Client: The surface my binder covers is a mostly helical face of RcdA, the regulator of CtrA degradation from Sphingomonadaceae.

The target is: MAEGAKELKLTTRLIDALYTEAMLLADEARAYFDERGAQDRETLAPAMQVAFSCEALKATTRLMQVLAWLLNRRATEVGELTADAPSGTLGEAPESDADLVATLPPVAREMIEATIDLYERARRIDRGIGPQVPPDSPAHGLFHRLERSFRAGEPQQP

My starting binder is: DDDDEELELAERLLEQSKKSQKVLPELVKRFKKIEDDDDDDEDEIEEIINKLPSLQKALFDMYDEVRKLLKK

Here is the predicted structure of the unmutated complex.
């Protein structure tokens, strides 16, 4: 039980860190897209304005899905004793074409790429594949009990 | 309660984000159809160009509610 409590505490730290990053990135994205981003978009041909707006919407969607997931996890962690659904709510990310994103205005590209990275990091935590808590010993991979997809039936490790 | 408000806001935020994910492919399909048909419908192009930012704004408006809740 002490190892499980230690893993839960470190996961809470990861969630809090993601929360801070998501909030900061959302603030930056809103500031950019409300003003500078609109100017950048207006300099583009109509087809590229559509592409810009599509990728901007995807990036914003990623941010909001991560925030919703974080709020849900924070609330369910408090009520974890009652009924926590292990099937996380963080599904497939909106997909982006990396070659298309590379052609967008630099700040928009940076924001979009940051939201992709943030979403992938949240997905790894949601699936139990996220950053491994370094155990005091490498042999203590037991902290990933929920990640035991094999369901060996025996919780034991080698 | 703040926990109840957080859960309600999380659900609303997720619903709005799913709406944008559902609407986005439809708008892209409409735009590509305009390009393929050589039908220069300026009104429809303008609608698509304006709809995408309005969906994004709706998401940021929801984010503002998250910020207010967390600052309380």
């Amino acid at each position: 039980m002490a190892e499980g409590a230690k893993e839960l505490k470190l996961t809470t730290r990861l969630i809090d860190a993601l929360y801070t990053e998501a909030m900061l990135l959302a603030d930056e994205a809103r500031a950019y897209f409300d003003e500078r981003g609109a100017q950048d978009r207006e300099t583009l041909a109509p087809a590229m304005q559509v592409a810009f707006s599509c990728e901007a919407l995807k990036a914003t969607t990623r941010l909001m899905q991560v925030l919703a997931w974080l709020l849900n996890r924070r609330a369910t962690e408090v009520g974890e004793l009652t009924a926590d659904a292990p099937s996380g709510t963080l599904g497939e990310a909106p997909e982006s074409d990396a070659d298309l994103v590379a052609t967008l205005p630099p700040v928009a590209r940076e924001m979009i790429e940051a939201t992709i990275d943030l979403y992938e990091r949240a997905r790894r935590i949601d699936r139990g594949i996220g950053p491994q808590v370094p155990p005091d010993s490498p042999a203590h991979g037991l902290f990933h009990r929920l990640e035991r997809s094999f369901r060996a039936g025996e919780p034991q490790q080698p | 309660d703040d926990d109840d408000e957080e859960l309600e806001l999380a659900e609303r935020l997720l619903e709005q984000s799913k709406k944008s994910q559902k609407v986005l492919p439809e708008l892209v399909k409409r735009f590509k159809k305009i390009e393929d048909d050589d039908d220069d419908d300026e009104d429809e192009i303008e609608e698509i160009i304006n709809k995408l930012p309005s969906l994004q704004k709706a998401l940021f408006d929801m984010y503002d509610e998250v910020r207010k809740l967390l600052k309380k």

Consultant: The binder lays two helices across target residues including Leu57, Thr60, Met64 and Leu71, with Asp27 and Arg30 alongside. Every structure and outcome here is computed, and none is measured.

Client: What does the first trial, Leu52Phe+Arg67Lys, do?

Consultant: Predicted binding is essentially unchanged, so the starting design remains the current lead. On helix 2, Phe52 keeps leucine's contacts with target Ser53 and Cys54 and also reaches Leu57. Lys67, still positive, preserves the salt bridge to target Asp27.

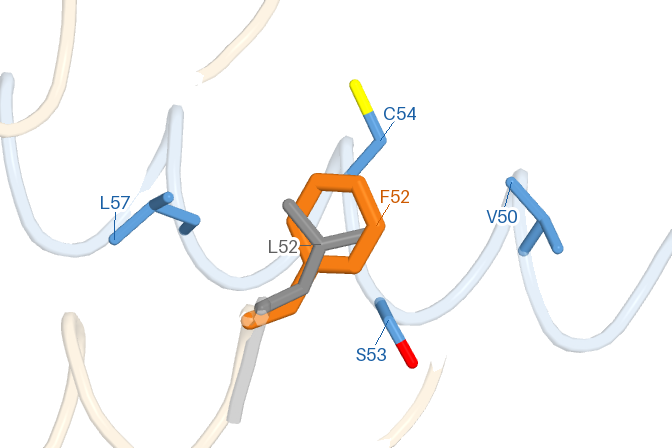
Leu52Phe near target Ser53, Cys54 and Leu57, with the old side chain gray, the new one orange and target residues blue. Throughout, dashed lines are the polar contacts of just the one model drawn; only those that persist from model to model count as bonds in the text.

Client: And Glu35Phe+Leu59Arg?

Consultant: The predicted effect is strongly negative, and no reliable binding arrangement emerges. Glu35, on helix 1, only grazes target Ala47, whereas Leu59, on helix 2, nestles against target Thr60, Thr61 and Met64. Burying a charge there is the likelier problem.

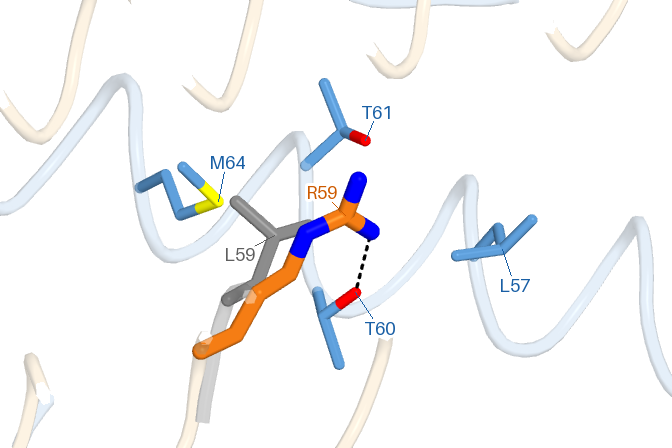
Leu59Arg with target Thr60, Thr61 and Met64.

Client: What about Ser17Val+Gln21Pro?

Consultant: Predicted binding is sharply reduced. On helix 1, Val17 adds contact with target Met64, but Pro21 loses glutamine's hold on target Thr61 and Pro94 and its hydrogen bond to Gln65. Proline may also distort the helix.

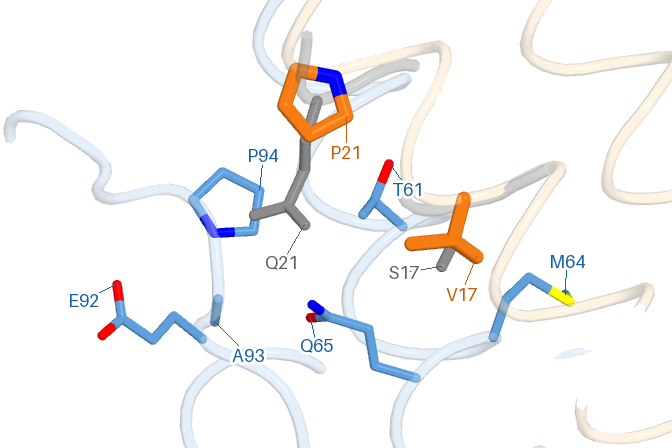
Ser17Val+Gln21Pro near target Thr61, Met64, Gln65 and Pro94.

Client: How does Leu7Met+Phe60Tyr fare?

Consultant: It has a large negative predicted effect. Met7, on helix 1, keeps target Ala75 but loses Asn72. On helix 2, Phe60 rests against target Ala29, Arg30, Thr60 and Met64. Tyrosine gives up Ala29 while hydrogen-bonding to Thr60 and the Arg30 backbone. Its hydroxyl may fit poorly despite those bonds, though either swap could be responsible.

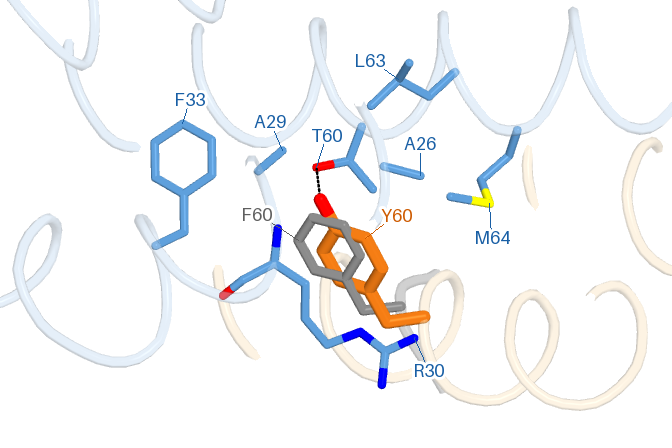
Phe60Tyr among target Ala29, Arg30, Thr60 and Met64.

Client: Next is Leu24Glu+Lys57Asp.

Consultant: Predicted binding is improved, making this the current lead. On helix 1, Glu24 retains leucine's contacts with target Cys54 and Leu57 but drops Lys58. On helix 2, Lys57 has no stable partner, and its replacement sits near target Asp34, a like charge. Neither explains the gain, although binder Leu9 and Leu14 now touch target Leu71 and Ala68, respectively.

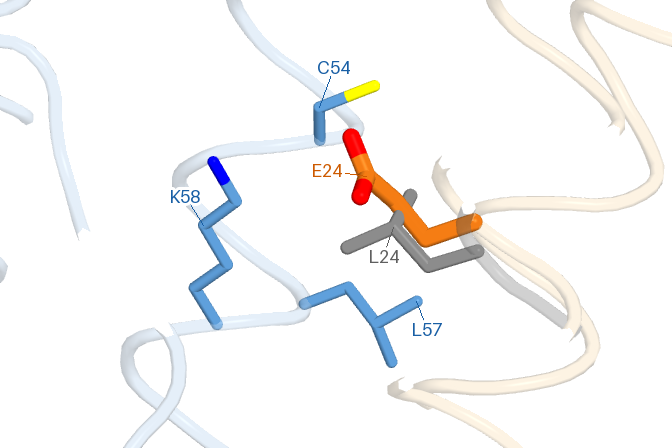
Leu24Glu beside target Cys54, Leu57 and Lys58.

Client: What happens with Glu24Asn+Phe31Ala?

Consultant: Predicted binding is greatly reduced, and the binder shifts. Both helix 1 positions lose their grip: residue 24 on target Cys54 and Leu57, and residue 31 on target Pro46, Ala47 and Val50. The smaller side chains probably cannot span the gap.

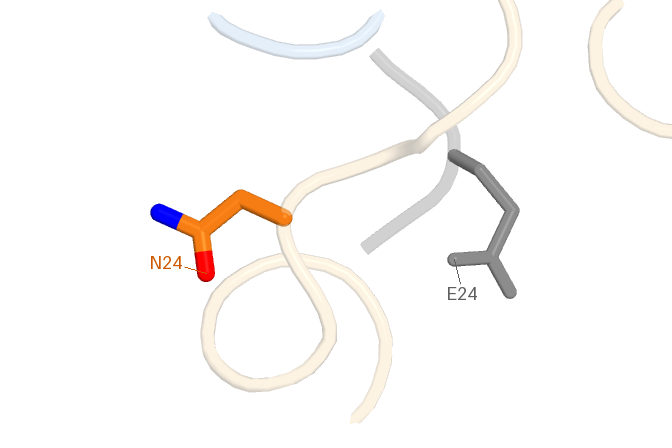
Glu24Asn, with the old binder superimposed on the new pose and no target residue near enough to draw.

Client: And Ser20Lys+Leu70Phe?

Consultant: The predicted effect is about neutral, so the current lead stands. Lys20, on helix 1, merely brushes target Leu57, which serine contacts. Near the end of helix 2, Phe70 keeps target Tyr19 and Met23 but loses Leu71 and a backbone hydrogen bond to Arg74. Either hydrophobic side chain seems acceptable there.

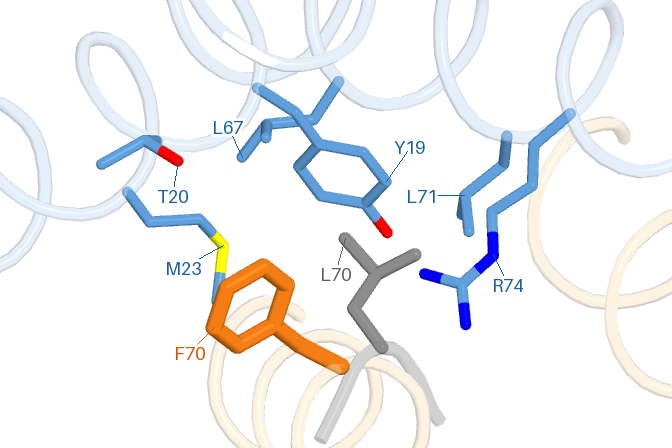
Leu70Phe near target Tyr19, Met23, Leu71 and Arg74.

Client: What comes of Glu6Ala+Leu55Tyr?

Consultant: It leaves predicted binding roughly unchanged and is not kept. Early in helix 1, Ala6 still touches target Leu71 but loses Ala75 and the salt bridge to Arg74, suggesting that this charge pair is dispensable. On helix 2, Tyr55 lies against target Leu57, as leucine does.

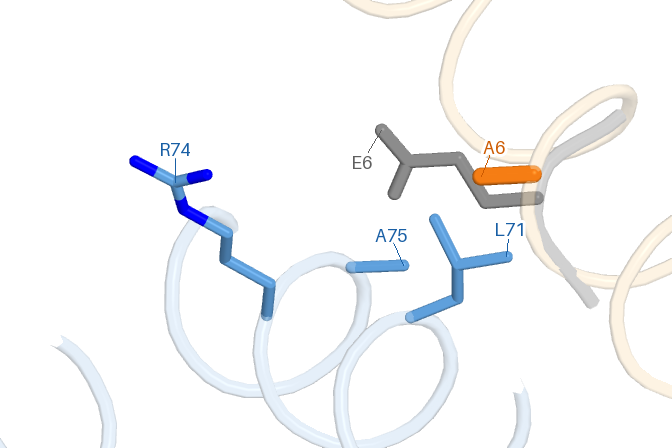
Glu6Ala beside target Leu71, Arg74 and Ala75.

Client: How about Glu35Leu+Leu69Arg?

Consultant: Predicted binding is about the same, and the current lead stays. Glu35 skims target Ala47, while Leu69, on helix 2, skims target Leu71 and Arg74. Neither replacement makes a lasting contact, as befits the fringe of an interface.

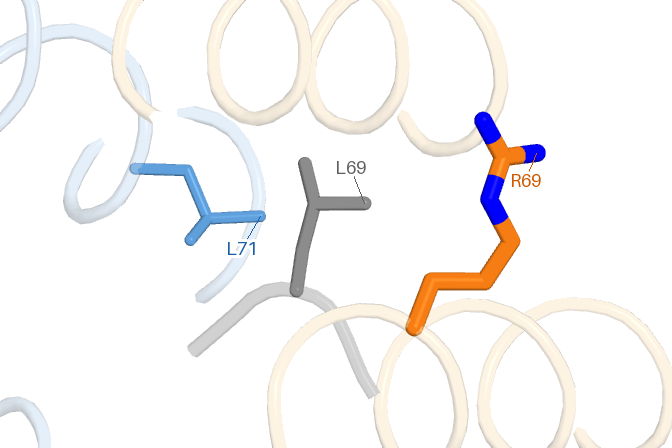
Leu69Arg near target Leu71.

Client: What does Ile49Met+Phe60Arg give?

Consultant: A severely negative predicted effect, with no dependable placement of the binder. Ile49, on helix 2, only lightly meets the target around Val50. Phe60 sits against target Ala29, Arg30 and Thr60, so arginine there removes a hydrophobic ring and brings positive charge toward Arg30. That is the more plausible cause.

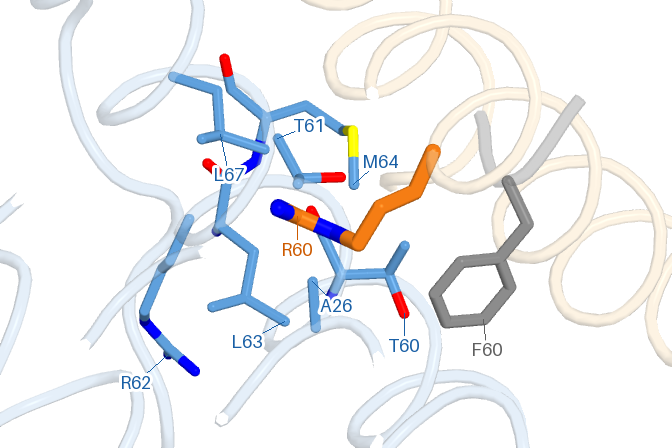
Phe60Arg, with the variant superimposed on the earlier design's pose, near target Ala26, Thr60 and Met64.

Client: And Leu55Arg+Arg67Gln?

Consultant: Predicted binding is reduced. Arg55 still touches target Leu57, but puts a charge beside a hydrophobic side chain. Gln67 loses target Met23 and trades the Asp27 salt bridge for a hydrogen bond. Either could account for the decline.

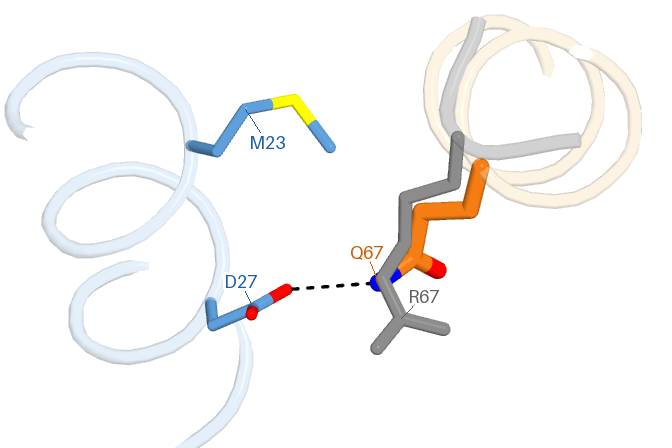
Arg67Gln with target Met23 and Asp27.

Client: What follows from Gln21Ala+Glu35Arg?

Consultant: The predicted effect is negative. In the current lead, Gln21 touches target Thr61 and Pro94 and hydrogen-bonds to the backbone of Glu92, in a loop. Alanine loses all of this. Arg35 stays at the margin by target Ala47, so the missing glutamine probably matters more.

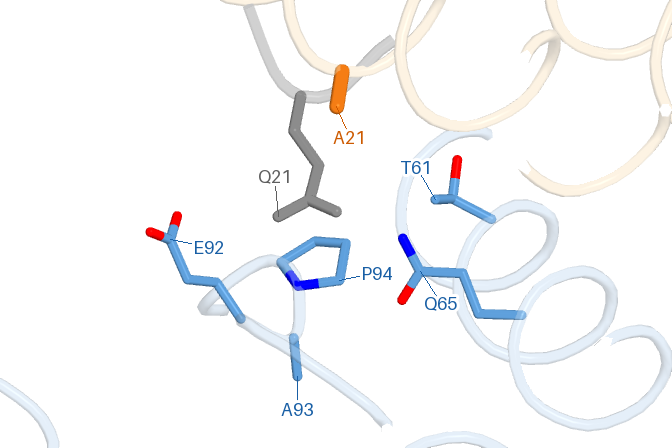
Gln21Ala near target Thr61, Glu92 and Pro94.

Client: What about Phe60Tyr+Arg67Lys?

Consultant: Predicted binding is heavily reduced, and the binder sits differently. Residue 60 leaves target Ala29, Arg30 and Thr60, and residue 67 leaves target Met23 and Asp27. Lys67 is tolerated in the first trial, while both tyrosine 60 variants fare badly, which points to the tyrosine.

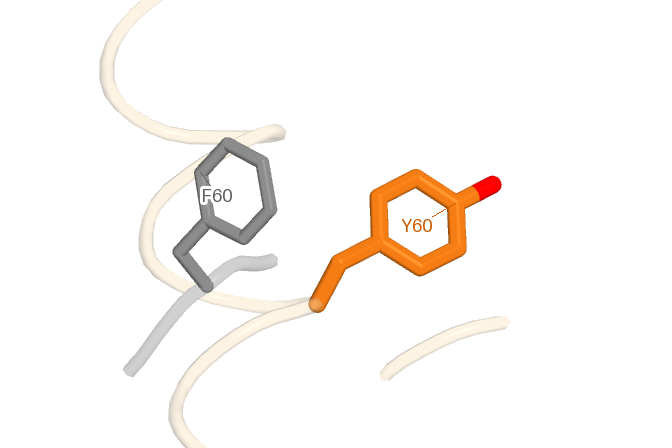
Phe60Tyr, with the old binder superimposed on the new pose and no target residue within drawing range.

Client: Next is Glu6Gln+Tyr63Ile.

Consultant: The predicted effect is positive, and this becomes the current lead. Gln6 keeps only target Leu71. On helix 2, Ile63 gives up tyrosine's hydrogen bonds to target Asp27 and the Met23 backbone, along with its Ala26 contact, but stays against Met23, Met64 and Leu67. A compact hydrophobic side chain may suit that patch, though the swaps cannot be separated. Binder Gln16 also gains target Met64, and binder Ser20 hydrogen-bonds to target Thr61.

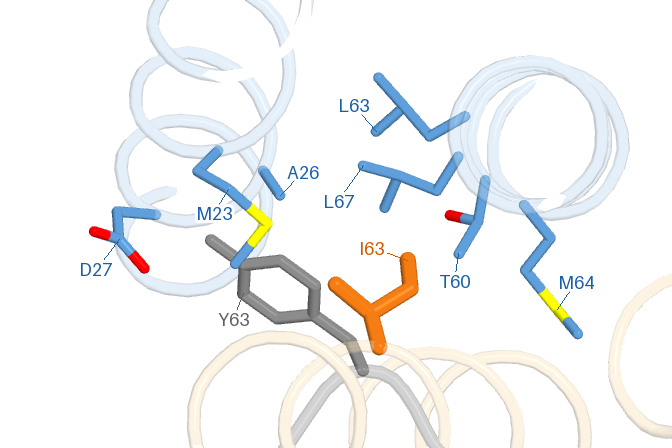
Tyr63Ile among target Met23, Asp27, Met64 and Leu67.

Client: How does Gln6Met+Leu59Ala do?

Consultant: Predicted binding is reduced. Met6 extends beyond target Leu71 to Arg74 and Ala75, but Ala59 keeps only target Met64, losing Leu57, Thr60 and Thr61. A hollow at the center probably outweighs extra contact at the edge.

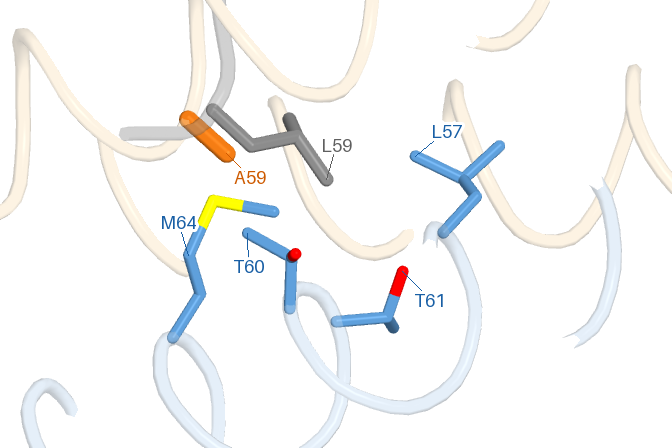
Leu59Ala with target Leu57, Thr60, Thr61 and Met64.

Client: And Ser17Ala+Pro53Val?

Consultant: Predicted binding is improved, so both swaps join the current lead. Ala17, like serine, only brushes target Thr61, Met64 and Gln65. Val53, on helix 2, loosens proline's contact with target Ser53 and grazes Arg41. Direct contacts explain little, but both replacements are more helix-friendly. Nearby, binder Ile45 gains target Pro46, and binder Ile49 gains target Arg41 and Val50.

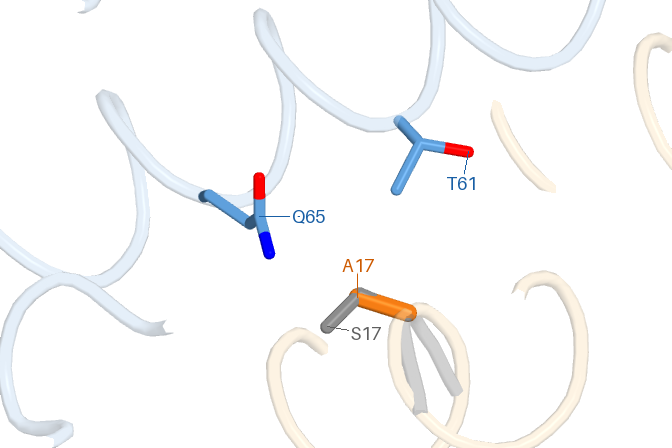
Ser17Ala beside target Thr61 and Gln65.

Client: Which design is best overall?

Consultant: The one carrying Glu6Gln+Ser17Ala+Leu24Glu+Pro53Val+Lys57Asp+Tyr63Ile. Its predicted binding is greatly improved over the start, with a confidently modelled interface.

Its sequence is: DDDDEQLELAERLLEQAKKSQKVEPELVKRFKKIEDDDDDDEDEIEEIINKLVSLQDALFDMIDEVRKLLKK

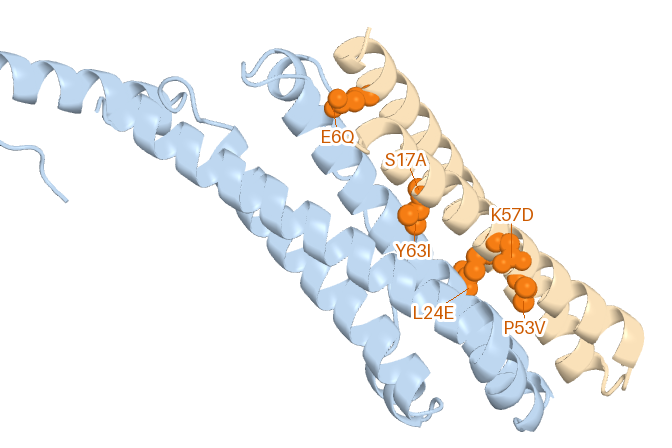
The final complex, with the target pale blue, the binder pale orange and side chains that differ from the start as orange spheres.

Client: So what does this target want from a binder?

Consultant: Paired swaps leave individual roles inferred, but the predictions favor a hydrophobic core on helix 2: Leu59 against target Leu57 and Met64, Phe60 against target Ala29 and Arg30, and Ile63 against target Met23 and Leu67. Beside it, they favor a positive residue at binder position 67 for target Asp27. Unvaried binder Gln56 and Asp64 supply a hydrogen bond to target Thr60 and a salt bridge to target Arg30.

On helix 1, they favor Gln21 reaching the target loop, a small residue at 17, and enough bulk at 24 and 31 to meet target Cys54 and Val50. Binder positions 6, 52, 69 and 70 look more forgiving. The predictions argue against arginine at 59 or 60, tyrosine at 60, proline at 21, and trimming 21, 31 or 59 to alanine.